# Side-chain swaps in a minibinder against a PqqD family protein

Target, a PqqD family protein (possibly a single domain of it): MNDKNYQKKKNLKQRNMESKLLLYDLDKGSLIELNNSAKYIWSKIEDKTMDDLINDYAEHYGIEHEIAVIDVITVTDELIKNGFITEM

Starting binder, 65 residues: SIKVYKLKDVKDLMEQMGVTEKQAKAILKEKAKPDPDAKKVYDMLKKSGVSEHNILLIIFALFIN

The predicted pose of the binder on its target:
């Protein structure tokens, strides 16, 4: 479990669509598609610690904590890897 | 899940979006204009059979402020 806080990259465009969220990094020219569960994580990521985000995600989707850990960490690692969030 | 695309240059557009070199050059040329015409790009790509999904990604990334 990671209790770090994260910050969204500045200078992003975003567009909310029915089944996904599109983010575009104006500096790097990178586009990322987030499905609904990744979109949920994105919406909460600046407001919660990793532990709180995982608990909120598990409760929201009615899933086991262990599955929520994998889901949330997979999404946040991909967002970090591509420069859409940074650790504070 | 998450899908990531690079849409910065001709090579990226060809590899990522399934457009031809000619189309990728036309997309970037239009983007560089002082008054880009997103509908012109949309229509060109639709006529050539580029998927609606890929066209919308291109328009969002390169033509919507």
């Amino acid at each position: 479990m990671n209790d770090k806080n994260y910050q969204k990259k500045k200078n992003l465009k975003q567009r909310n669509m029915e089944s996904k969220l599109l983010l575009y990094d104006l500096d790097k020219g990178s586009l990322i598609e987030l499905n609904n569960s990744a979109k949920y994580i994105w919406s909460k990521i600046e407001d919660k610690t990793m532990d709180d985000l995982i608990n909120d995600y598990a409760e929201h989707y009615g899933i086991e904590h262990e599955i929520a850990v994998i889901d949330v960490i997979t999404v946040t690692d991909e967002l970090i890897k591509n420069g859409f969030i940074t650790e504070m | 899940s998450i899908k990531v695309y690079k849409l910065k240059d001709v090579k990226d557009l060809m590899e990522q979006m399934g457009v031809t070199e000619k189309q990728a050059k036309a997309i970037l040329k239009e983007k560089a204009k002082p008054d880009p015409d997103a509908k012109k790009v949309y229509d060109m790509l639709k006529k050539s059979g580029v998927s609606e999904h890929n066209i919308l990604l291109i328009i969002f990334a390169l033509f919507i402020n």

The site centers on the target strand G29–L34. It also takes in strand residues K13–R15, K20 and L22–Y24, loop residues D27, K28 and N35, and helical residues including A38, E78 and N82. The binder's N-terminal segment pairs with the central strand through backbone hydrogen bonds, while its fourth helix lies across target L22, Y24 and L31.

All structures and binding outcomes here are computed, not measured. Each round applies one or more swaps to the baseline, the best design so far.

## 1. L57M

Binder L57, in the fourth helix, packs against target L22, L31 and E33. With L57M in place, the binder is predicted to bind the target less well, and the baseline stands. Methionine retains only L31, and binder Y5 loses its hold on target E33. A flexible, unbranched chain probably fills this space less snugly than leucine.

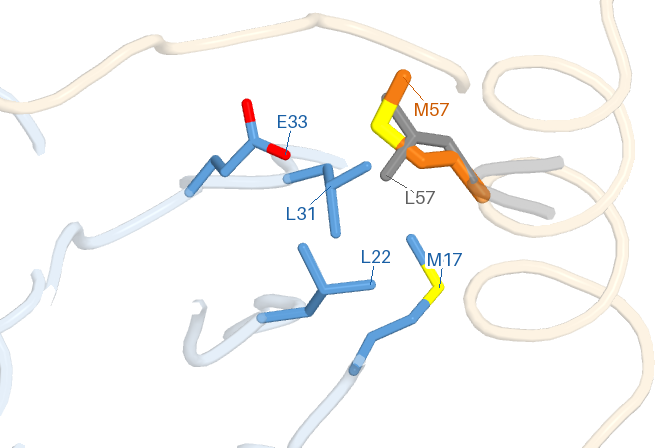
L57M beside target M17, L22, L31 and E33, with the old side chain in gray, the new one in orange and target residues in blue. The close-ups each come from a single predicted structure, whose polar contacts are dashed; only those that persist from model to model count as bonds in the text.

## 2. K3R

Binder K3, in the N-terminal loop, forms a backbone hydrogen bond with target E33. The K3R variant is predicted to bind about as well as the baseline and is not kept. Arginine preserves the bond and the positive charge, so the two residues appear interchangeable here.

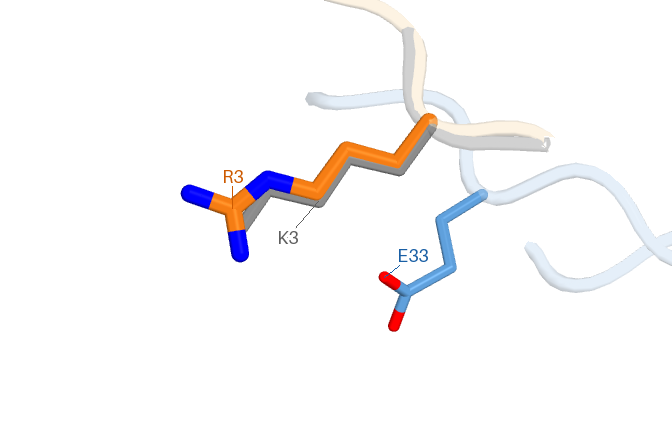
K3R beside target E33.

## 3. Y5N

Binder Y5, in the first strand, pairs with the backbone of target L31, packs against L31 and E33, and hydrogen-bonds to E33. In terms of predicted binding, Y5N is a step backward and is dropped. Only the backbone pairing survives. Asparagine is probably too short and polar to cover the surface under the ring.

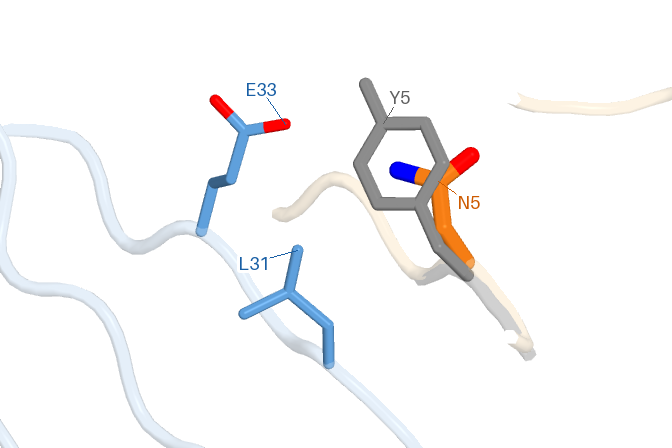
Y5N beside target L31 and E33.

## 4. I2L

Binder I2, in the N-terminal loop, rests on target I32, L34, V75 and E78. The expected effect of I2L on affinity is beneficial, and it becomes the baseline. Leucine keeps I32 and L34 and trades V75 and E78 for A38. Branching farther from the backbone may suit this largely hydrophobic patch, enough to offset lost hydrogen bonds from binder S1 and Y5.

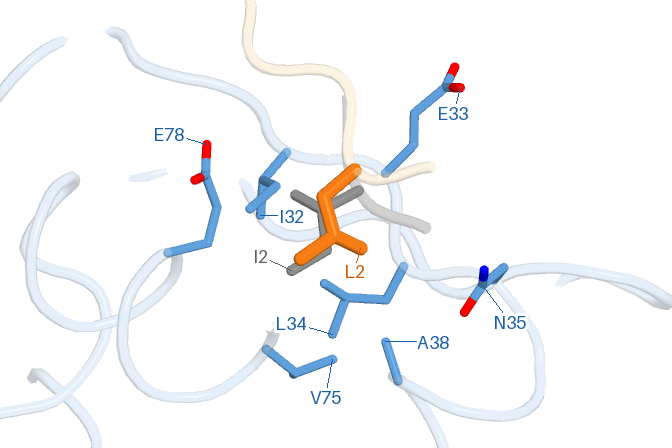
I2L among target I32, L34, A38, V75 and E78.

## 5. K3R, V10A and N54A

Binder K3 pairs with the backbone of target E33, while V10 and N54, in the first and fourth helices, make no lasting target contact. With these swaps in place, the binder is predicted to bind better, and all three carry forward.

R3 keeps the pairing, and neither alanine engages the target. Elsewhere, binder L7 gains a backbone hydrogen bond to target Y24, and binder L56 and L57 pack against target M17 and E33, respectively. K3R alone was neutral earlier, so the alanines may help by adjusting the binder's fold, but no single swap can be credited.

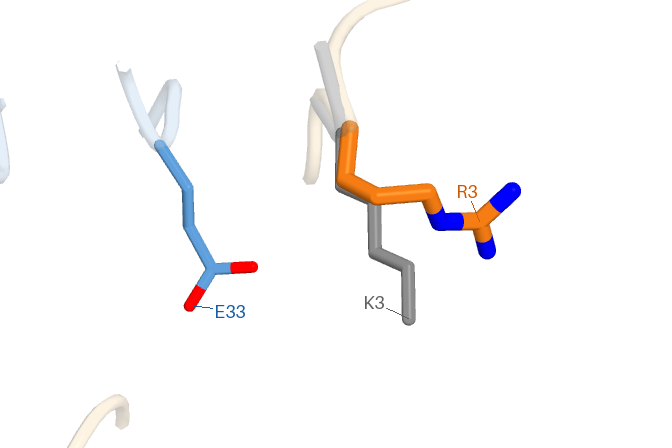
K3R beside target E33.

## 6. D35N

Binder D35 lies in a loop with no persistent target contact. The D35N variant is predicted to bind about as well and is set aside. Asparagine also stays clear of the target, which probably explains why removing the charge matters little.

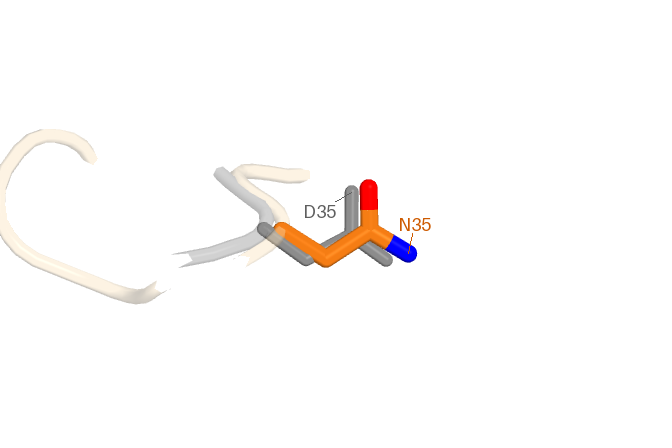
D35N, with no target residue near enough to draw.

## 7. L57I

Binder L57 again contacts target L22, L31 and E33. For predicted binding, L57I falls behind the baseline and is discarded. Isoleucine reaches the same residues, but binder L7 loses its bond to target Y24, and binder F60 loses target L23. As with methionine, hydrophobicity alone seems insufficient, and branching near the backbone may shift how the helix sits.

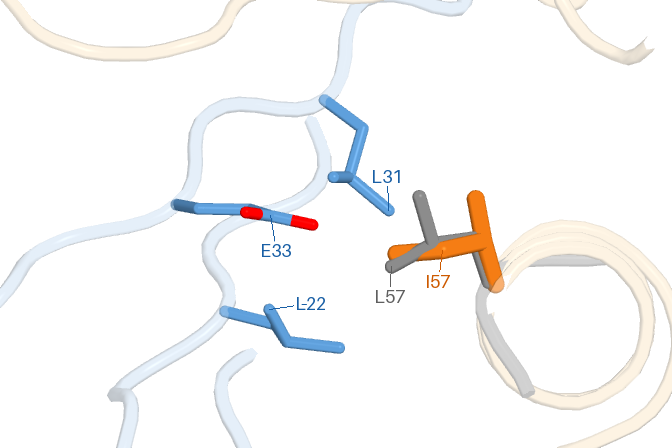
L57I beside target L22, L31 and E33.

## 8. S48A

Binder S48, in the third helix, has no stable contact with the target. No effect on affinity is expected from S48A, and the baseline is retained. Alanine likewise stays off the interface, where the contacts are unchanged.

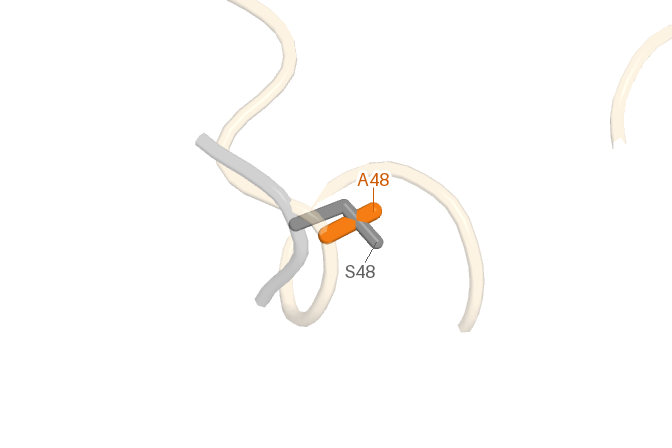
S48A, with no target residue in drawing range.

## 9. L7F, K8N and L57A

Binder loop residue L7 packs against target L31 and makes backbone hydrogen bonds to Y24 and G29. Its neighbor K8 bonds to the backbone of target D27 and rests on G29, while binder L57 covers target L22, L31 and E33. With all three swaps in place, the binder is predicted to bind far worse, so none is kept.

F7 loses the Y24 bond, N8 only grazes target K28 and G29, and A57 scarcely reaches L31. A gap left by alanine is a plausible cause, although the swaps are not separated.

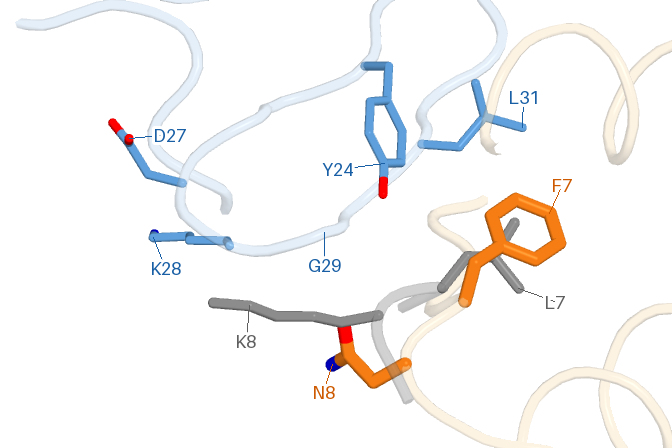
L7F and K8N near target Y24, D27, K28, G29 and L31.

## 10. Y5F, K6M and L57Q

Binder Y5 and L57 both pack against target L31 and E33, with L57 also reaching L22. Binder K6, in the first strand, rests on target K28. This variant is predicted to bind far worse and is rejected. It yields no reliable bound arrangement, so its contacts cannot be read. Polar glutamine facing target leucines is a possible cause, but the other swaps may contribute.

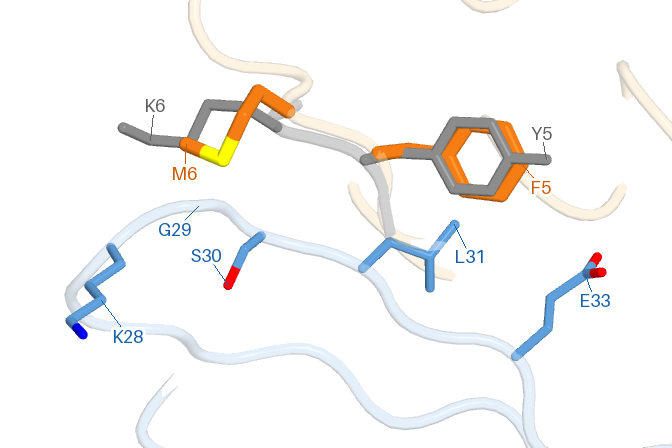
Y5F and K6M near target K28, G29, S30, L31 and E33.

## 11. V4L

Binder V4, in the first strand, packs against target I32 and N82. In predicted binding, V4L is a step down, and valine stays. Leucine touches the same residues, so the contacts do not explain the loss, though valine's greater preference for strands may play a part.

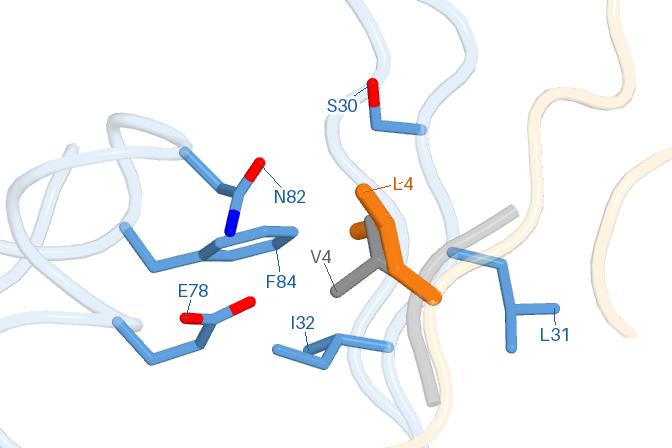
V4L near target S30, I32, N82 and F84.

## 12. Q16H

Binder Q16, in the first helix, makes no sustained target contact. The computed effect of Q16H on affinity is favorable, and it joins the baseline.

Histidine does not engage the target either. Binder Y5 regains its hydrogen bond to target E33, and binder L7 now packs against target Y24 instead of bonding to it. Binder L57 and F60 lose target E33 and L23, respectively. These mixed shifts offer no clear explanation, and the effect is presumably indirect.

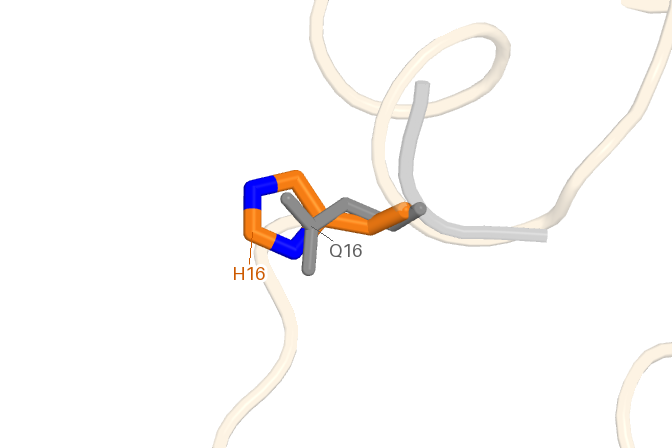
Q16H, with no target residue close enough to show.

## 13. K6Q

Binder K6 now hydrogen-bonds to target S30. With K6Q in place, the binder is expected to bind about the same, and lysine is retained. Glutamine keeps the bond and adds packing against S30, suggesting that a positive charge is unnecessary here.

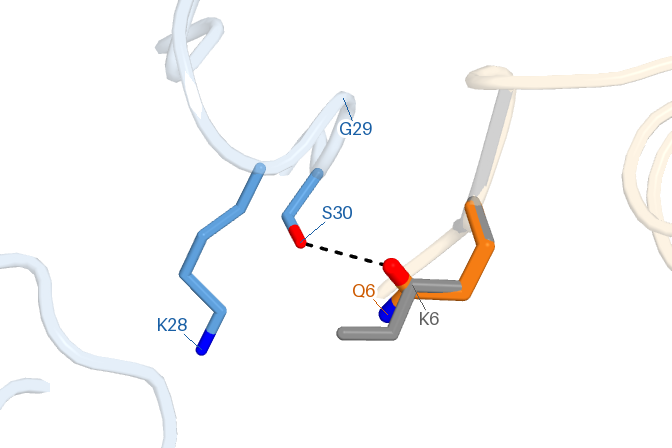
K6Q beside target K28, G29 and S30.

## 14. K8S

Binder K8 bonds to the backbone of target D27 and lies against G29. The K8S variant is predicted to bind about as well and is not adopted. Serine loses the bond and merely brushes target K28 and G29, so lysine's contacts with this turn probably contribute little.

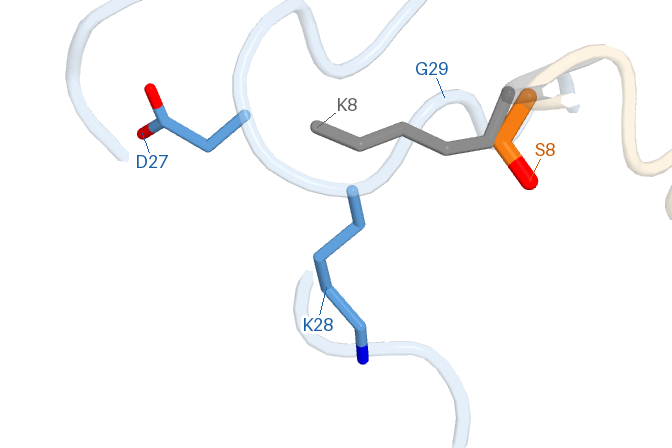
K8S beside target D27, K28 and G29.

## 15. R3Y

Binder R3 pairs with the backbone of target E33. In terms of modeled binding, R3Y is a setback, and arginine stays. Tyrosine loses the pairing and only skims target L31, I32 and E33. A flexible, positive side chain, whether lysine or arginine, may help hold this segment beside the acidic E33.

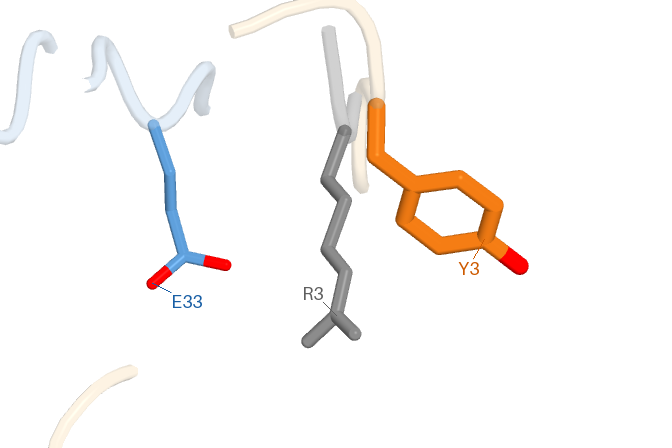
R3Y beside target E33.

## 16. Y5F, K6R and L57E

Binder Y5 packs against target L31 and E33 and hydrogen-bonds to both. Binder K6 bonds to target S30, and binder L57 covers target L22 and L31. The expected effect of these swaps on affinity is detrimental, and the baseline holds.

F5 keeps only its L31 contacts, and R6 loses the S30 bond. E57 gives up L22 and brings a negative charge close to target E33. That repulsion may outweigh a new salt bridge between binder R3 and E33, though the loss cannot be assigned to one swap.

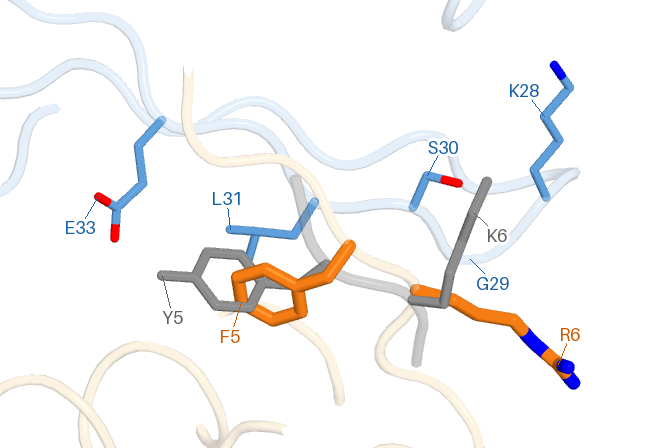
Y5F and K6R near target K28, G29, S30, L31 and E33.

## 17. V4W

Binder V4 sits against target I32 and N82. With V4W in place, the binder is predicted to bind about as well, and the swap is not carried forward. Tryptophan keeps these contacts, adds packing against target S30 and hydrogen-bonds to N82, while binder Y5 loses its bond to target E33. There is evidently room for bulk, so size is unlikely to explain the leucine result. The added contacts may offset the cost of replacing valine.

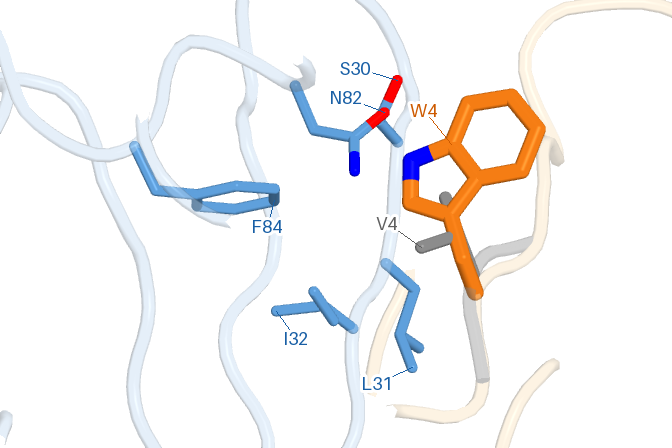
V4W among target S30, L31, I32, N82 and F84.

## 18. L2F, K8Q and L57E

Binder L2 currently packs against target I32, L34, A38 and E78. Binder K8 contacts target D27 and G29, and binder L57 covers target L22 and L31. This variant is predicted to bind far worse and is dropped.

F2 adds target V75, Q8 loses the D27 bond, and E57 again leaves L22 and sits near the like-charged E33. Binder Y5 also loses contact with E33. Since K8S was tolerated, glutamate is a likelier cause than glutamine, but crowding by phenylalanine cannot be excluded.

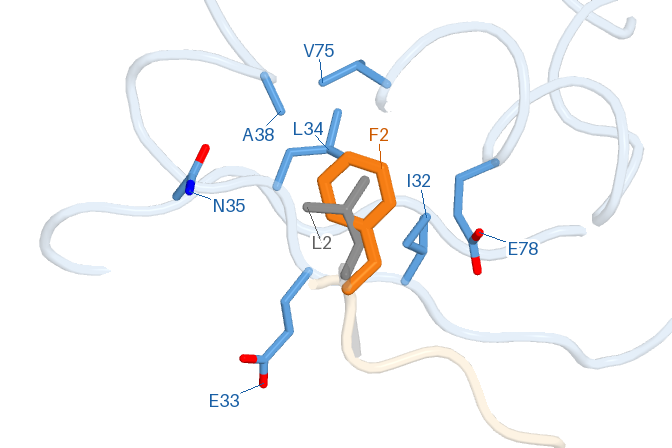
L2F among target I32, L34, A38, V75 and E78.

## 19. Y5F

Binder Y5 pairs with the backbone of target L31, packs against L31 and E33, and hydrogen-bonds to E33. For predicted binding, Y5F is neither a gain nor a loss, and tyrosine remains.

Phenylalanine keeps the pairing and packing but loses the E33 bond, while binder R3 forms a salt bridge with E33. Taken with Y5N, this suggests that the ring matters more than the hydroxyl. It also points toward the accompanying swaps as the source of the losses in rounds 10 and 16.

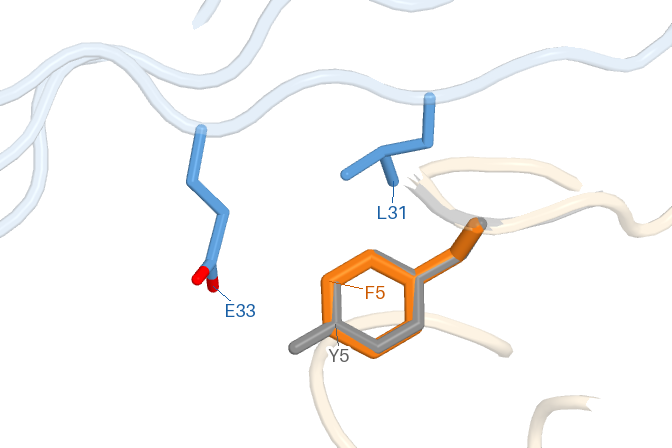
Y5F beside target L31 and E33.

## Final design

The best design comes from round 12 and carries I2L, K3R, V10A, N54A and Q16H. It is predicted to bind far better than the starting binder, with a confidently modeled interface.

Final sequence: SLRVYKLKDAKDLMEHMGVTEKQAKAILKEKAKPDPDAKKVYDMLKKSGVSEHAILLIIFALFIN

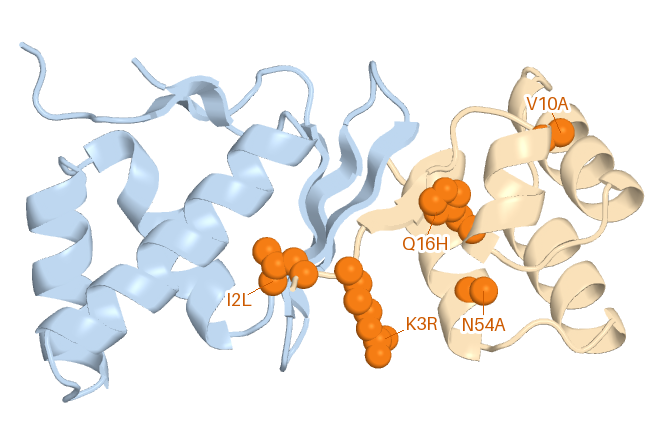
The final complex, with the target in pale blue, the binder in pale orange and side chains that differ from the start as orange spheres.

## What the target wants

The predictions favor a binder that pairs with the backbone of target G29, L31 and E33 and covers the hydrophobic surface on either side. On one side, leucine is preferred to isoleucine at binder position 2, against target I32, L34 and A38, and valine or tryptophan suits position 4. On the other, position 5 needs an aromatic ring over target L31 and E33, and position 57 favors leucine against target L22 and L31. Position 3 accepts lysine or arginine.

Binder L7 packs against target Y24 and L31 and was never swapped alone. Binder H53 bonds to target E33, F60 spans target K13–R15, L22, Y24 and L31, and F60, A61 and I64 make backbone hydrogen bonds to target K13. These four were never varied. Positions 6 and 8 tolerate the polar swaps tested singly, and changes off the interface can help indirectly.

The predictions argue against tyrosine at position 3, leucine at 4 and asparagine at 5. Above all, they disfavor replacing L57: methionine and isoleucine each lower predicted binding, as does every combination that places alanine, glutamine or glutamate there.